The target is a DUF2922 domain-containing protein from a Bacillota bacterium.

Target sequence (residues unprefixed): METTLQLVFLNAGGGRVTLSIPQPLADLTAVTVEAAMDQIINANVFVSAGGGLTSKVRAVLVSRQTEEIAEF

Starting antibody Fv (heavy chain H: and light chain L:, each numbered sequentially): VH: QVQLVESGGGVVQPGRSLRLSCAASGFSVSDYHMHWVRQAPGKGLEWVALIHLFTGKQYYADSVKGRFTISRDNSKNTVYLQVNTLRAEDTALYYCAREMYNENTLTLLPFDYWGQGTLVTVSS VL: QSVLTQPPSVSAAPGQMVTISCSGSSSNYVLGLRSWYQHLPGTAPKLLIYDANKRPSGIPDRFSGSKSGTSVTLGITGLQTGDEADYYCGTYDLSLNELVFGGGTKLTVL

Predicted starting complex, target first:
């Protein structure tokens, strides 16, 4: 199973910016993720082509599984 | 061929200043976040400063904030580090490094090319 | 003080395998992205691993990156005398608001 944490923000231009973190920690909580997203915004070093990050949109865990049905 | 060549290091007394240069070839310095990283004798790598590709904003480690200034001259394809009010603990080999390109333009990605470094020795 | 913790040294004979660990505080874990650099004496540092497990062009597959719990690991198989170097992990530290490197690991090939 491959797991990616996607942190979605708005930038100053109103566009969406996604920071993808592969293989995130298993013990992350909504509280710790939200706090980290606030720190990312406040750090003001994460600037996109459409400007600095202004607000949080969502945090999503995406998992991909592959099941081999047959091998010939 | 990507290449970074630092210069401007030397032996100086405490409180003095130097300007370090990083001449780039094979890419434009305005297309990448550019960094300075230093290594004190017998110590590990320490990040020093960054200049942002889009905005030209400068960011500094707390240890050098207020004393060091990063800049660039796009016409010369060169990044500078002005190192003022030098202290003994600033003695180090100073590297210029290029951050990998990211189309989302978030900073703080790995450094795919480094120069050979320029030595700054602060000695009484 | 380094936020990223690495063993100060590791050693093994030619042909053997070593691993080098890199662990950080919980604030670093959200970003999760760690890179590995090789610093051979007298040369520029060289990127070995990015995005936890990816190799840039020209880096042989005997260098690998992996994640174990809250740590990341650089693996080197088929050790050669030319692998004798300092190895650093690096990332962004949210709590310091700075880019940081581990303290470095000196690899000795006996």
């Amino acid at each position: 199973m491959e797991t990616t944490l996607q942190l979605v923000f708005l930038n100053a231009g109103g566009g969406r910016v996604t920071l993808s973190i592969p293989q995130p920690l298993a013990d992350l909580t909504a509280v710790t993720v939200e706090a980290a997203m606030d720190q990312i915004i406040n750090a003001n070093v994460f600037v996109s082509a459409g400007g600095g990050l202004t607000s949080k949109v969502r945090a999503v865990l995406v998992s991909r599984q592959t099941e081999e049905i047959a091998e010939f | 061929q990507v290449q970074l060549v630092e210069s401007g290091g030397g032996v100086v007394q405490p409180g003095r200043s130097l300007r370090l240069s990083c001449a780039a070839s094979g890419f434009s310095v305005s297309d990448y976040h550019m960094h300075w990283v230093r290594q004190a004798p017998g110590k590990g790598l320490e990040w020093v400063a960054l200049i942002h590709l889009f905005t030209g904003k400068q960011y500094y480690a707390d240890s050098v904030k207020g004393r060091f200034t990063i800049s660039r001259d796009n016409s010369k394809n060169t990044v500078y580090l002005q190192v003022n009010t030098l202290r003994a603990e600033d003695t180090a080999l100073y590297y210029c490094a290029r951050e990998m390109y990211n189309e989302n333009t978030l900073t703080l990605l790995p450094f795919d090319y480094w120069g050979q470094g320029t030595l700054v020795t602060v000695s009484s | 003080q380094s936020v990223l913790t690495q063993p100060p040294s590791v050693s093994a004979a030619p042909g053997q395998m070593v691993t080098i660990s890199c662990s950080g505080s919980s604030s670093n874990y959200v970003l999760g992205l760690r890179s590995w650099y090789q610093h051979l004496p007298g040369t520029a540092p060289k990127l070995l691993i990015y995005d936890a497990n990816k190799r840039p062009s020209g880096i042989p597959d005997r260098f690998s990156g992996s994640k174990s719990g809250t740590s990341v690991t650089l693996g080197i198989t088929g050790l050669q005398t030319g692998d004798e170097a300092d190895y650093y992990c690096g990332t962004y530290d949210l709590s310091l608001n700075e880019l940081v490197f581990g303290g470095g690991t000196k690899l000795t090939v006996l």

Structures and effects on binding are all computed, based on how a structure prediction model judges the interface, and none is measured.

## Variant 1

H:Thr105→Glu with L:Gly32→Ala is expected to help greatly. H:105, in CDR-H3, trades a faint touch on Val47 for one on Thr18, while L:32 has no steady contact either way, so direct contacts hardly explain the gain. The loops may settle differently: H:His52 now hydrogen-bonds to the Asn44 backbone, H:Phe54 reaches Gly51 and H:Tyr101 packs against Ser48, though a few other contacts go. This becomes the incumbent.

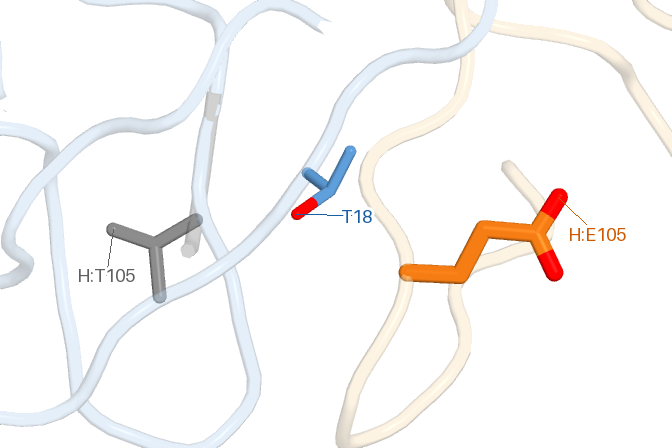
H:Thr105→Glu near Thr18, with the old binder laid onto the new pose, the old side chain gray, the new one orange and target residues blue. Only one of the repeated predictions is pictured each time, with dashes for its possible hydrogen bonds; the text goes by what most predictions agree on, which may be fewer bonds.

## Variant 2

H:Leu53→Thr plus L:Leu33→Tyr is expected to hurt badly. H:Thr53 still meets Val47, and L:Tyr33 keeps the strand residues Leu19 and Ile21 while adding a hydrogen bond to the Ser20 backbone. However, CDR-H3 loses contacts with Ala49 and Phe9. The larger ring may displace that loop, or threonine may cover Val47 less well than leucine.

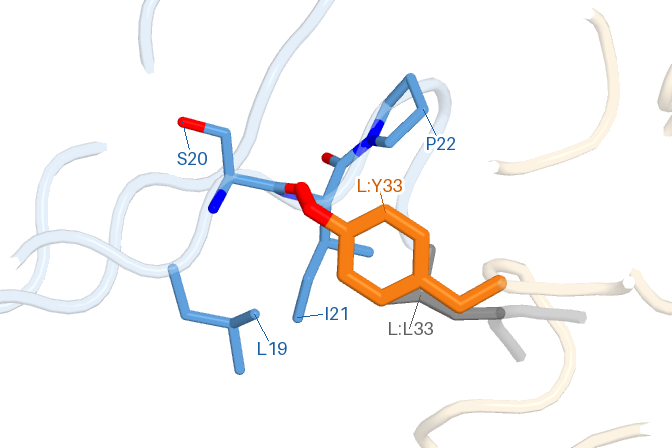
L:Leu33→Tyr beside Leu19, Ser20 and Ile21.

## Variant 3

A large setback is expected from H:Leu50→Gly and L:Leu33→Val. Glycine gives up a slight contact with Val45, and the shorter valine reaches Ile21 but no longer Leu19. The bond from H:His52 to Asn44 also disappears. Both substitutions remove hydrophobic bulk, probably leaving the interface underfilled.

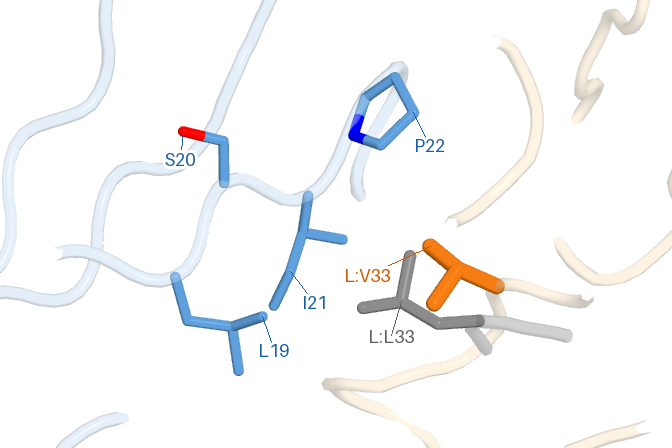
L:Leu33→Val beside Leu19 and Ile21.

## Variant 4

H:Phe54→Asn together with L:Leu94→Gly is expected to hurt severely. In CDR-H2, asparagine offers one hydrogen bond to the Ala49 backbone in place of ring packing on Val47 and Gly51. In CDR-L3, glycine loses Ile40 and Phe46 and only brushes Gln39. One polar contact seems poor compensation for two lost hydrophobic patches.

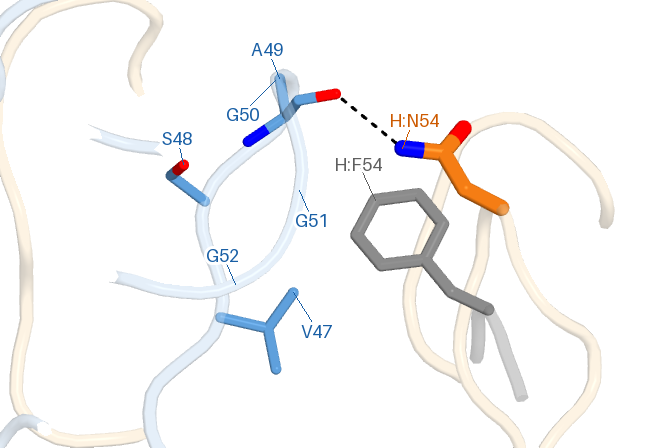
H:Phe54→Asn at the loop from Val47 to Gly52.

## Variant 5

The combination of H:Leu53→Trp, H:Glu105→Leu and H:Leu106→His is expected to do considerable harm. H:Trp53 loses Val47, while H:Leu105 picks up Ser48. H:Leu106 had nestled among Phe9, Leu19, Phe46 and Leu53, pairing its backbone with that of Thr18. Histidine keeps only Leu19 of these and turns to Ser20, plausibly because a polar ring suits that greasy pocket poorly.

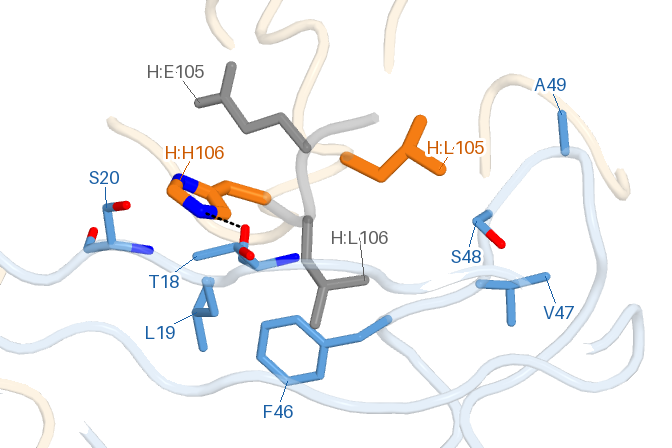
H:Leu106→His and H:Glu105→Leu near Thr18, Leu19, Ser20 and Ser48.

## Variant 6

H:His33→Phe, H:Tyr59→Thr and H:Leu106→Asn are expected to hurt greatly, and the model cannot place the antibody with confidence. In the incumbent, H:His33 and H:Tyr59 hydrogen-bond to the backbones of Val45 and Asn44, and H:Leu106 fills its pocket. Phenylalanine cannot make such a bond, threonine is much shorter than tyrosine, and asparagine is polar, so any of the three could be responsible.

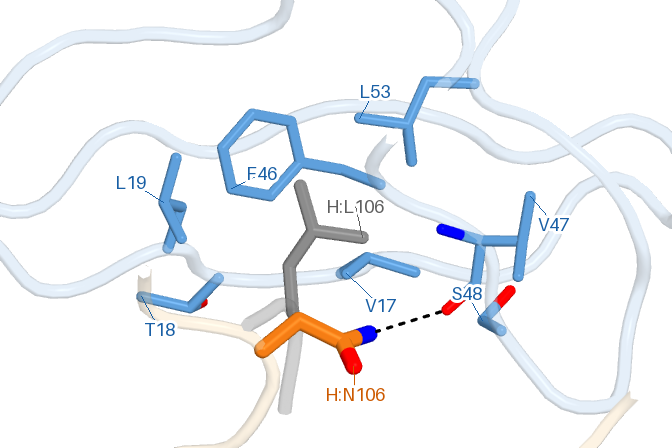
H:Leu106→Asn with Val17, Leu19, Phe46 and Leu53.

## Variant 7

H:Phe54→Tyr paired with L:Asn97→Tyr is expected to help. H:Tyr54 retains the packing on Val47 and Gly51 and adds a hydrogen bond to the Ser48 backbone. Unlike the earlier asparagine, it supplies a polar group without sacrificing the ring. L:Tyr97, in CDR-L3, turns a marginal contact with the helix residue Ala43 into real packing. Both are carried forward in the new incumbent.

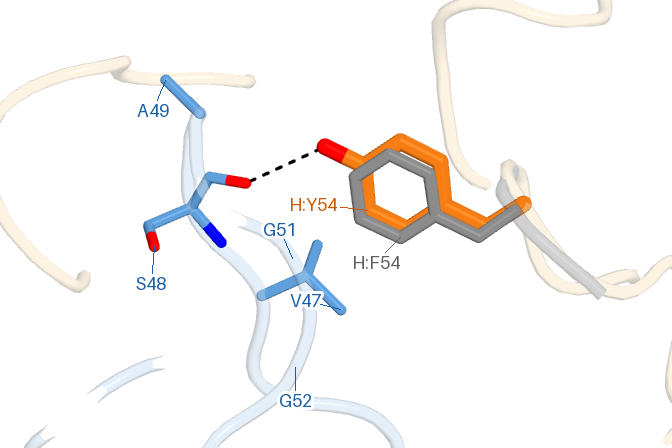
H:Phe54→Tyr beside Val47, Ser48 and Gly51.

## Variant 8

With H:Lys57→His and L:Tyr97→Phe, the substitutions are expected to hurt substantially. H:57 loses a faint contact with Asn44, L:Phe97 still packs against Ala43, and H:Glu103 lets go of Ala49. Such small changes do not account for so large a drop, and the lost charge cannot be separated from the lost hydroxyl.

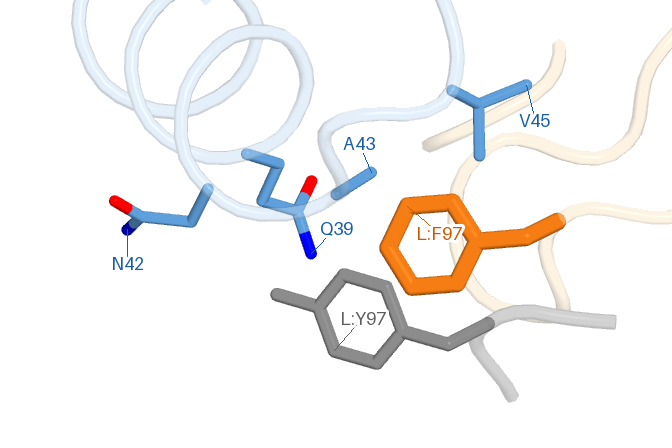
L:Tyr97→Phe near Ala43 and Val45.

## Variant 9

H:Tyr101→Pro, L:Val30→Asn and L:Leu31→Phe are expected to hurt. Proline forfeits the hydrogen bonds from H:101 to the Ser48 and Ala49 backbones. In CDR-L1, L:Asn30 leaves Leu28, Thr32 and Ala36 for Pro24 and Leu25, bonding to the latter's backbone. L:Phe31 finds several new hydrophobic neighbours but abandons Leu19 and Ile40. The new contacts apparently fail to repay those given up.

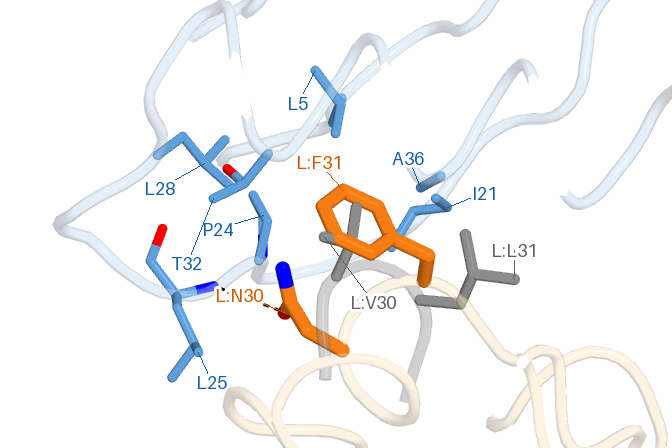
L:Leu31→Phe and L:Val30→Asn among Ile21, Leu25, Leu28 and Ala36.

## Variant 10

Heavy damage is expected from H:Leu50→Val, H:Tyr59→Ile and L:Ser95→Gly, and no reliable binding pose emerges. H:Leu50 and H:Tyr59 both covered Val45, with the tyrosine also hydrogen-bonding to Asn44, whereas L:Ser95 merely grazed Gln39. The heavy-chain pair is the likelier cause, since both replacements have less reach and isoleucine has no hydroxyl.

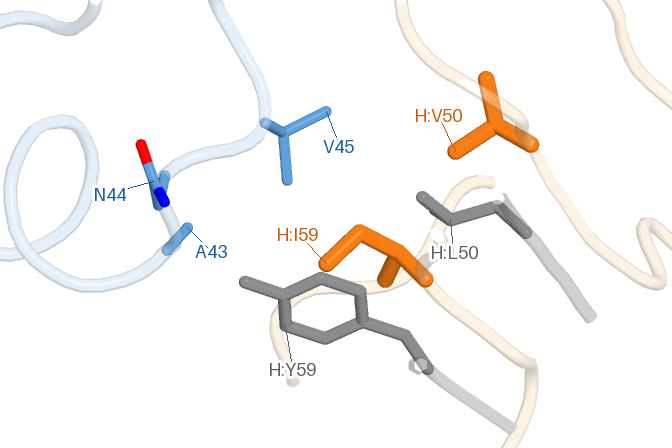
H:Tyr59→Ile and H:Leu50→Val with Ala43, Asn44 and Val45.

## Variant 11

L:Ala52→Leu with L:Tyr92→Phe is expected to hurt markedly. L:Leu52, in CDR-L2, packs against Gln23 where alanine just touched Pro22, and L:Phe92 keeps Ala43, Val45 and Phe46. The losses appear across the interface in CDR-H2, which gives up packing on Val45 and bonds to Asn44 and Ser48. The added bulk or the missing hydroxyl may subtly alter how the Fv sits.

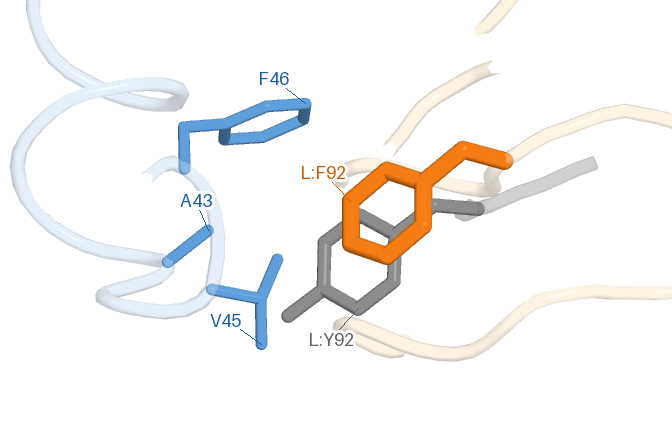
L:Tyr92→Phe against Ala43, Val45 and Phe46.

## Variant 12

H:Leu109→Ile and L:Tyr97→Ser are expected to hurt a great deal. Isoleucine, though the same size as leucine, loses Val45 and Phe46, and serine only skims Ala43 and Val45. The antibody shifts on the target, breaking the bonds from H:His33 to Val45 and from H:His52 to Asn44. Side-chain shape, as well as hydrophobicity, probably matters around Val45.

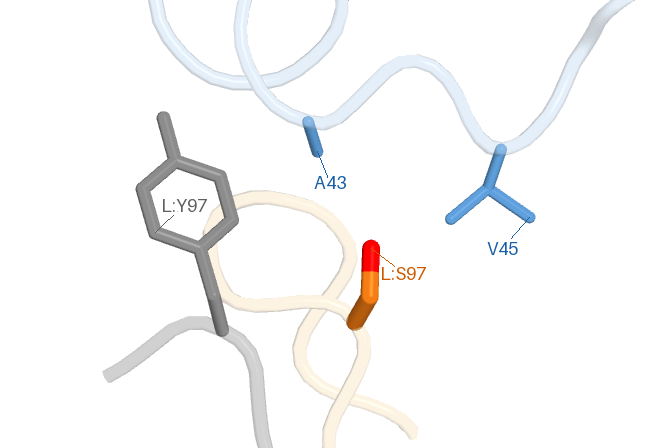
L:Tyr97→Ser near Ala43 and Val45, with the old binder laid onto the new pose.

## Variant 13

H:Tyr101→Ile, H:Leu108→Gly and L:Tyr29→Glu are expected to help. H:Ile101 packs against Ser48 and Ala49 without the tyrosine's hydrogen bonds, H:Gly108 loses most contact with Phe46, and L:Glu29 keeps only a light touch on Leu25. Yet H:Tyr54 gains bonds to the Ala49 and Gly51 backbones, and H:Asn102 pairs its backbone with that of Ala49. Trimming bulk may let this target loop seat more closely. The variant takes over as incumbent.

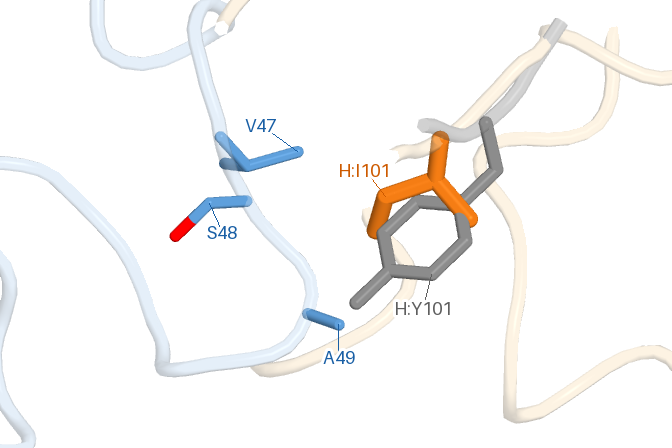
H:Tyr101→Ile beside Val47, Ser48 and Ala49.

## Variant 14

H:Tyr59→Asn, H:Leu106→Glu and L:Asp51→Gln are expected to be very harmful, leaving the pose uncertain. L:Asp51 had little contact beyond brushing Pro22. The other two are stronger suspects: asparagine is probably too short to stand in for tyrosine at Asn44 and Val45, and glutamate would bring a charge into the pocket lined by Phe9, Val17, Leu19 and Leu53.

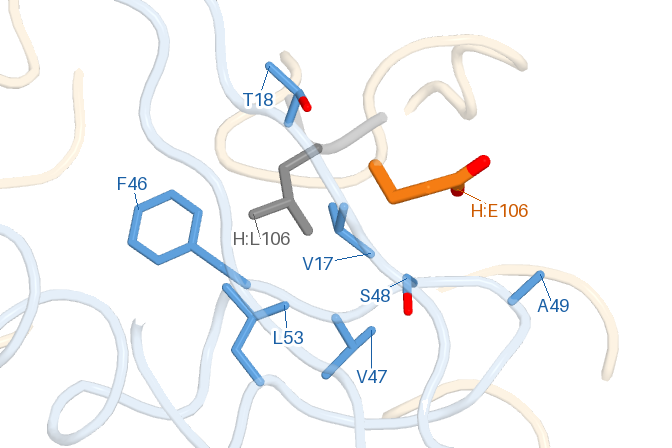
H:Leu106→Glu with Val17, Thr18, Phe46 and Leu53.

## Variant 15

H:Gly108→Phe plus L:Leu94→Glu is expected to make little difference. H:Phe108 packs against Leu19 and Phe46, while L:Glu94 keeps Gln39 but loses Ile40 and Phe46. Hydrophobic contact gained by one chain may offset that lost by the other. The incumbent stays.

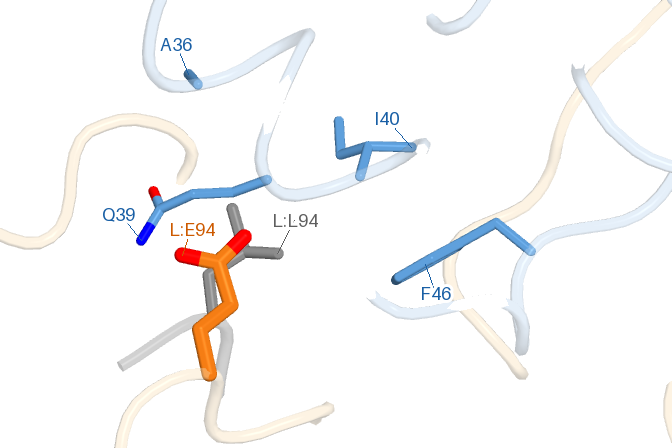
L:Leu94→Glu near Gln39, Ile40 and Phe46.

## Variant 16

H:Tyr54→Phe with H:Glu105→Pro is expected to hurt. Phenylalanine preserves the packing on Val47 and Gly51 but loses the bonds to the Ser48, Ala49 and Gly51 backbones. H:Pro105 moves against Val17, Thr18, Leu19 and Leu53, while H:Leu106 loses Phe9, Val17 and its backbone pairing with Thr18. Both the missing hydroxyl and a displaced leucine could contribute.

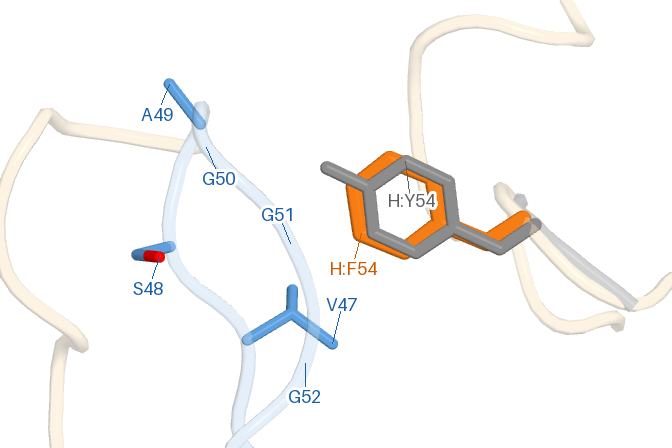
H:Tyr54→Phe beside Val47, Ser48, Ala49 and Gly51.

## The resulting design

The best design is variant 13, which carries H:Phe54→Tyr, H:Tyr101→Ile, H:Thr105→Glu, H:Leu108→Gly, L:Tyr29→Glu, L:Gly32→Ala and L:Asn97→Tyr. It is predicted to bind far better than the starting Fv, with a confidently modelled interface.

Its sequence: VH: QVQLVESGGGVVQPGRSLRLSCAASGFSVSDYHMHWVRQAPGKGLEWVALIHLYTGKQYYADSVKGRFTISRDNSKNTVYLQVNTLRAEDTALYYCAREMINENELTGLPFDYWGQGTLVTVSS VL: QSVLTQPPSVSAAPGQMVTISCSGSSSNEVLALRSWYQHLPGTAPKLLIYDANKRPSGIPDRFSGSKSGTSVTLGITGLQTGDEADYYCGTYDLSLYELVFGGGTKLTVL

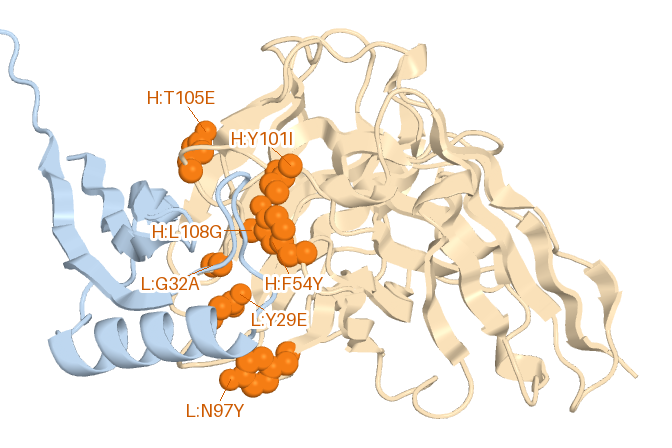
The whole final complex, with the target pale blue, the binder pale orange and side chains that differ from the start as orange spheres.

## What this target wants

Every variant combines substitutions, so preferences at single positions are inferences. The predictions favor gripping the target loop from Asn44 to Gly51 with side chains that both pack and hydrogen-bond: H:His33, H:Tyr54 and H:Tyr59, supported by a bond from H:His52 and by H:Ile101 against Ser48 and Ala49.

They also favor leucine on the hydrophobic surfaces. H:Leu106 fills the pocket by Phe9, Val17, Leu19 and Leu53 and pairs with the Thr18 backbone. H:Leu50, H:Leu53 and H:Leu109 cover Val45 to Val47, while L:Leu31 and L:Leu33 cover Leu19 and Ile21. At Ala43, the favored residues are tyrosines, L:Tyr92 and L:Tyr97.

H:108 appears more tolerant, as may be L:94 when H:108 supplies the packing. The changes to avoid are polar or charged residues at H:106, shorter side chains at H:50 and H:59, resizing L:33, and proline at H:101 or H:105. Dropping the tyrosine hydroxyls at H:54, L:92 or L:97 also looks risky, and an added hydrogen bond is most promising when the existing packing survives.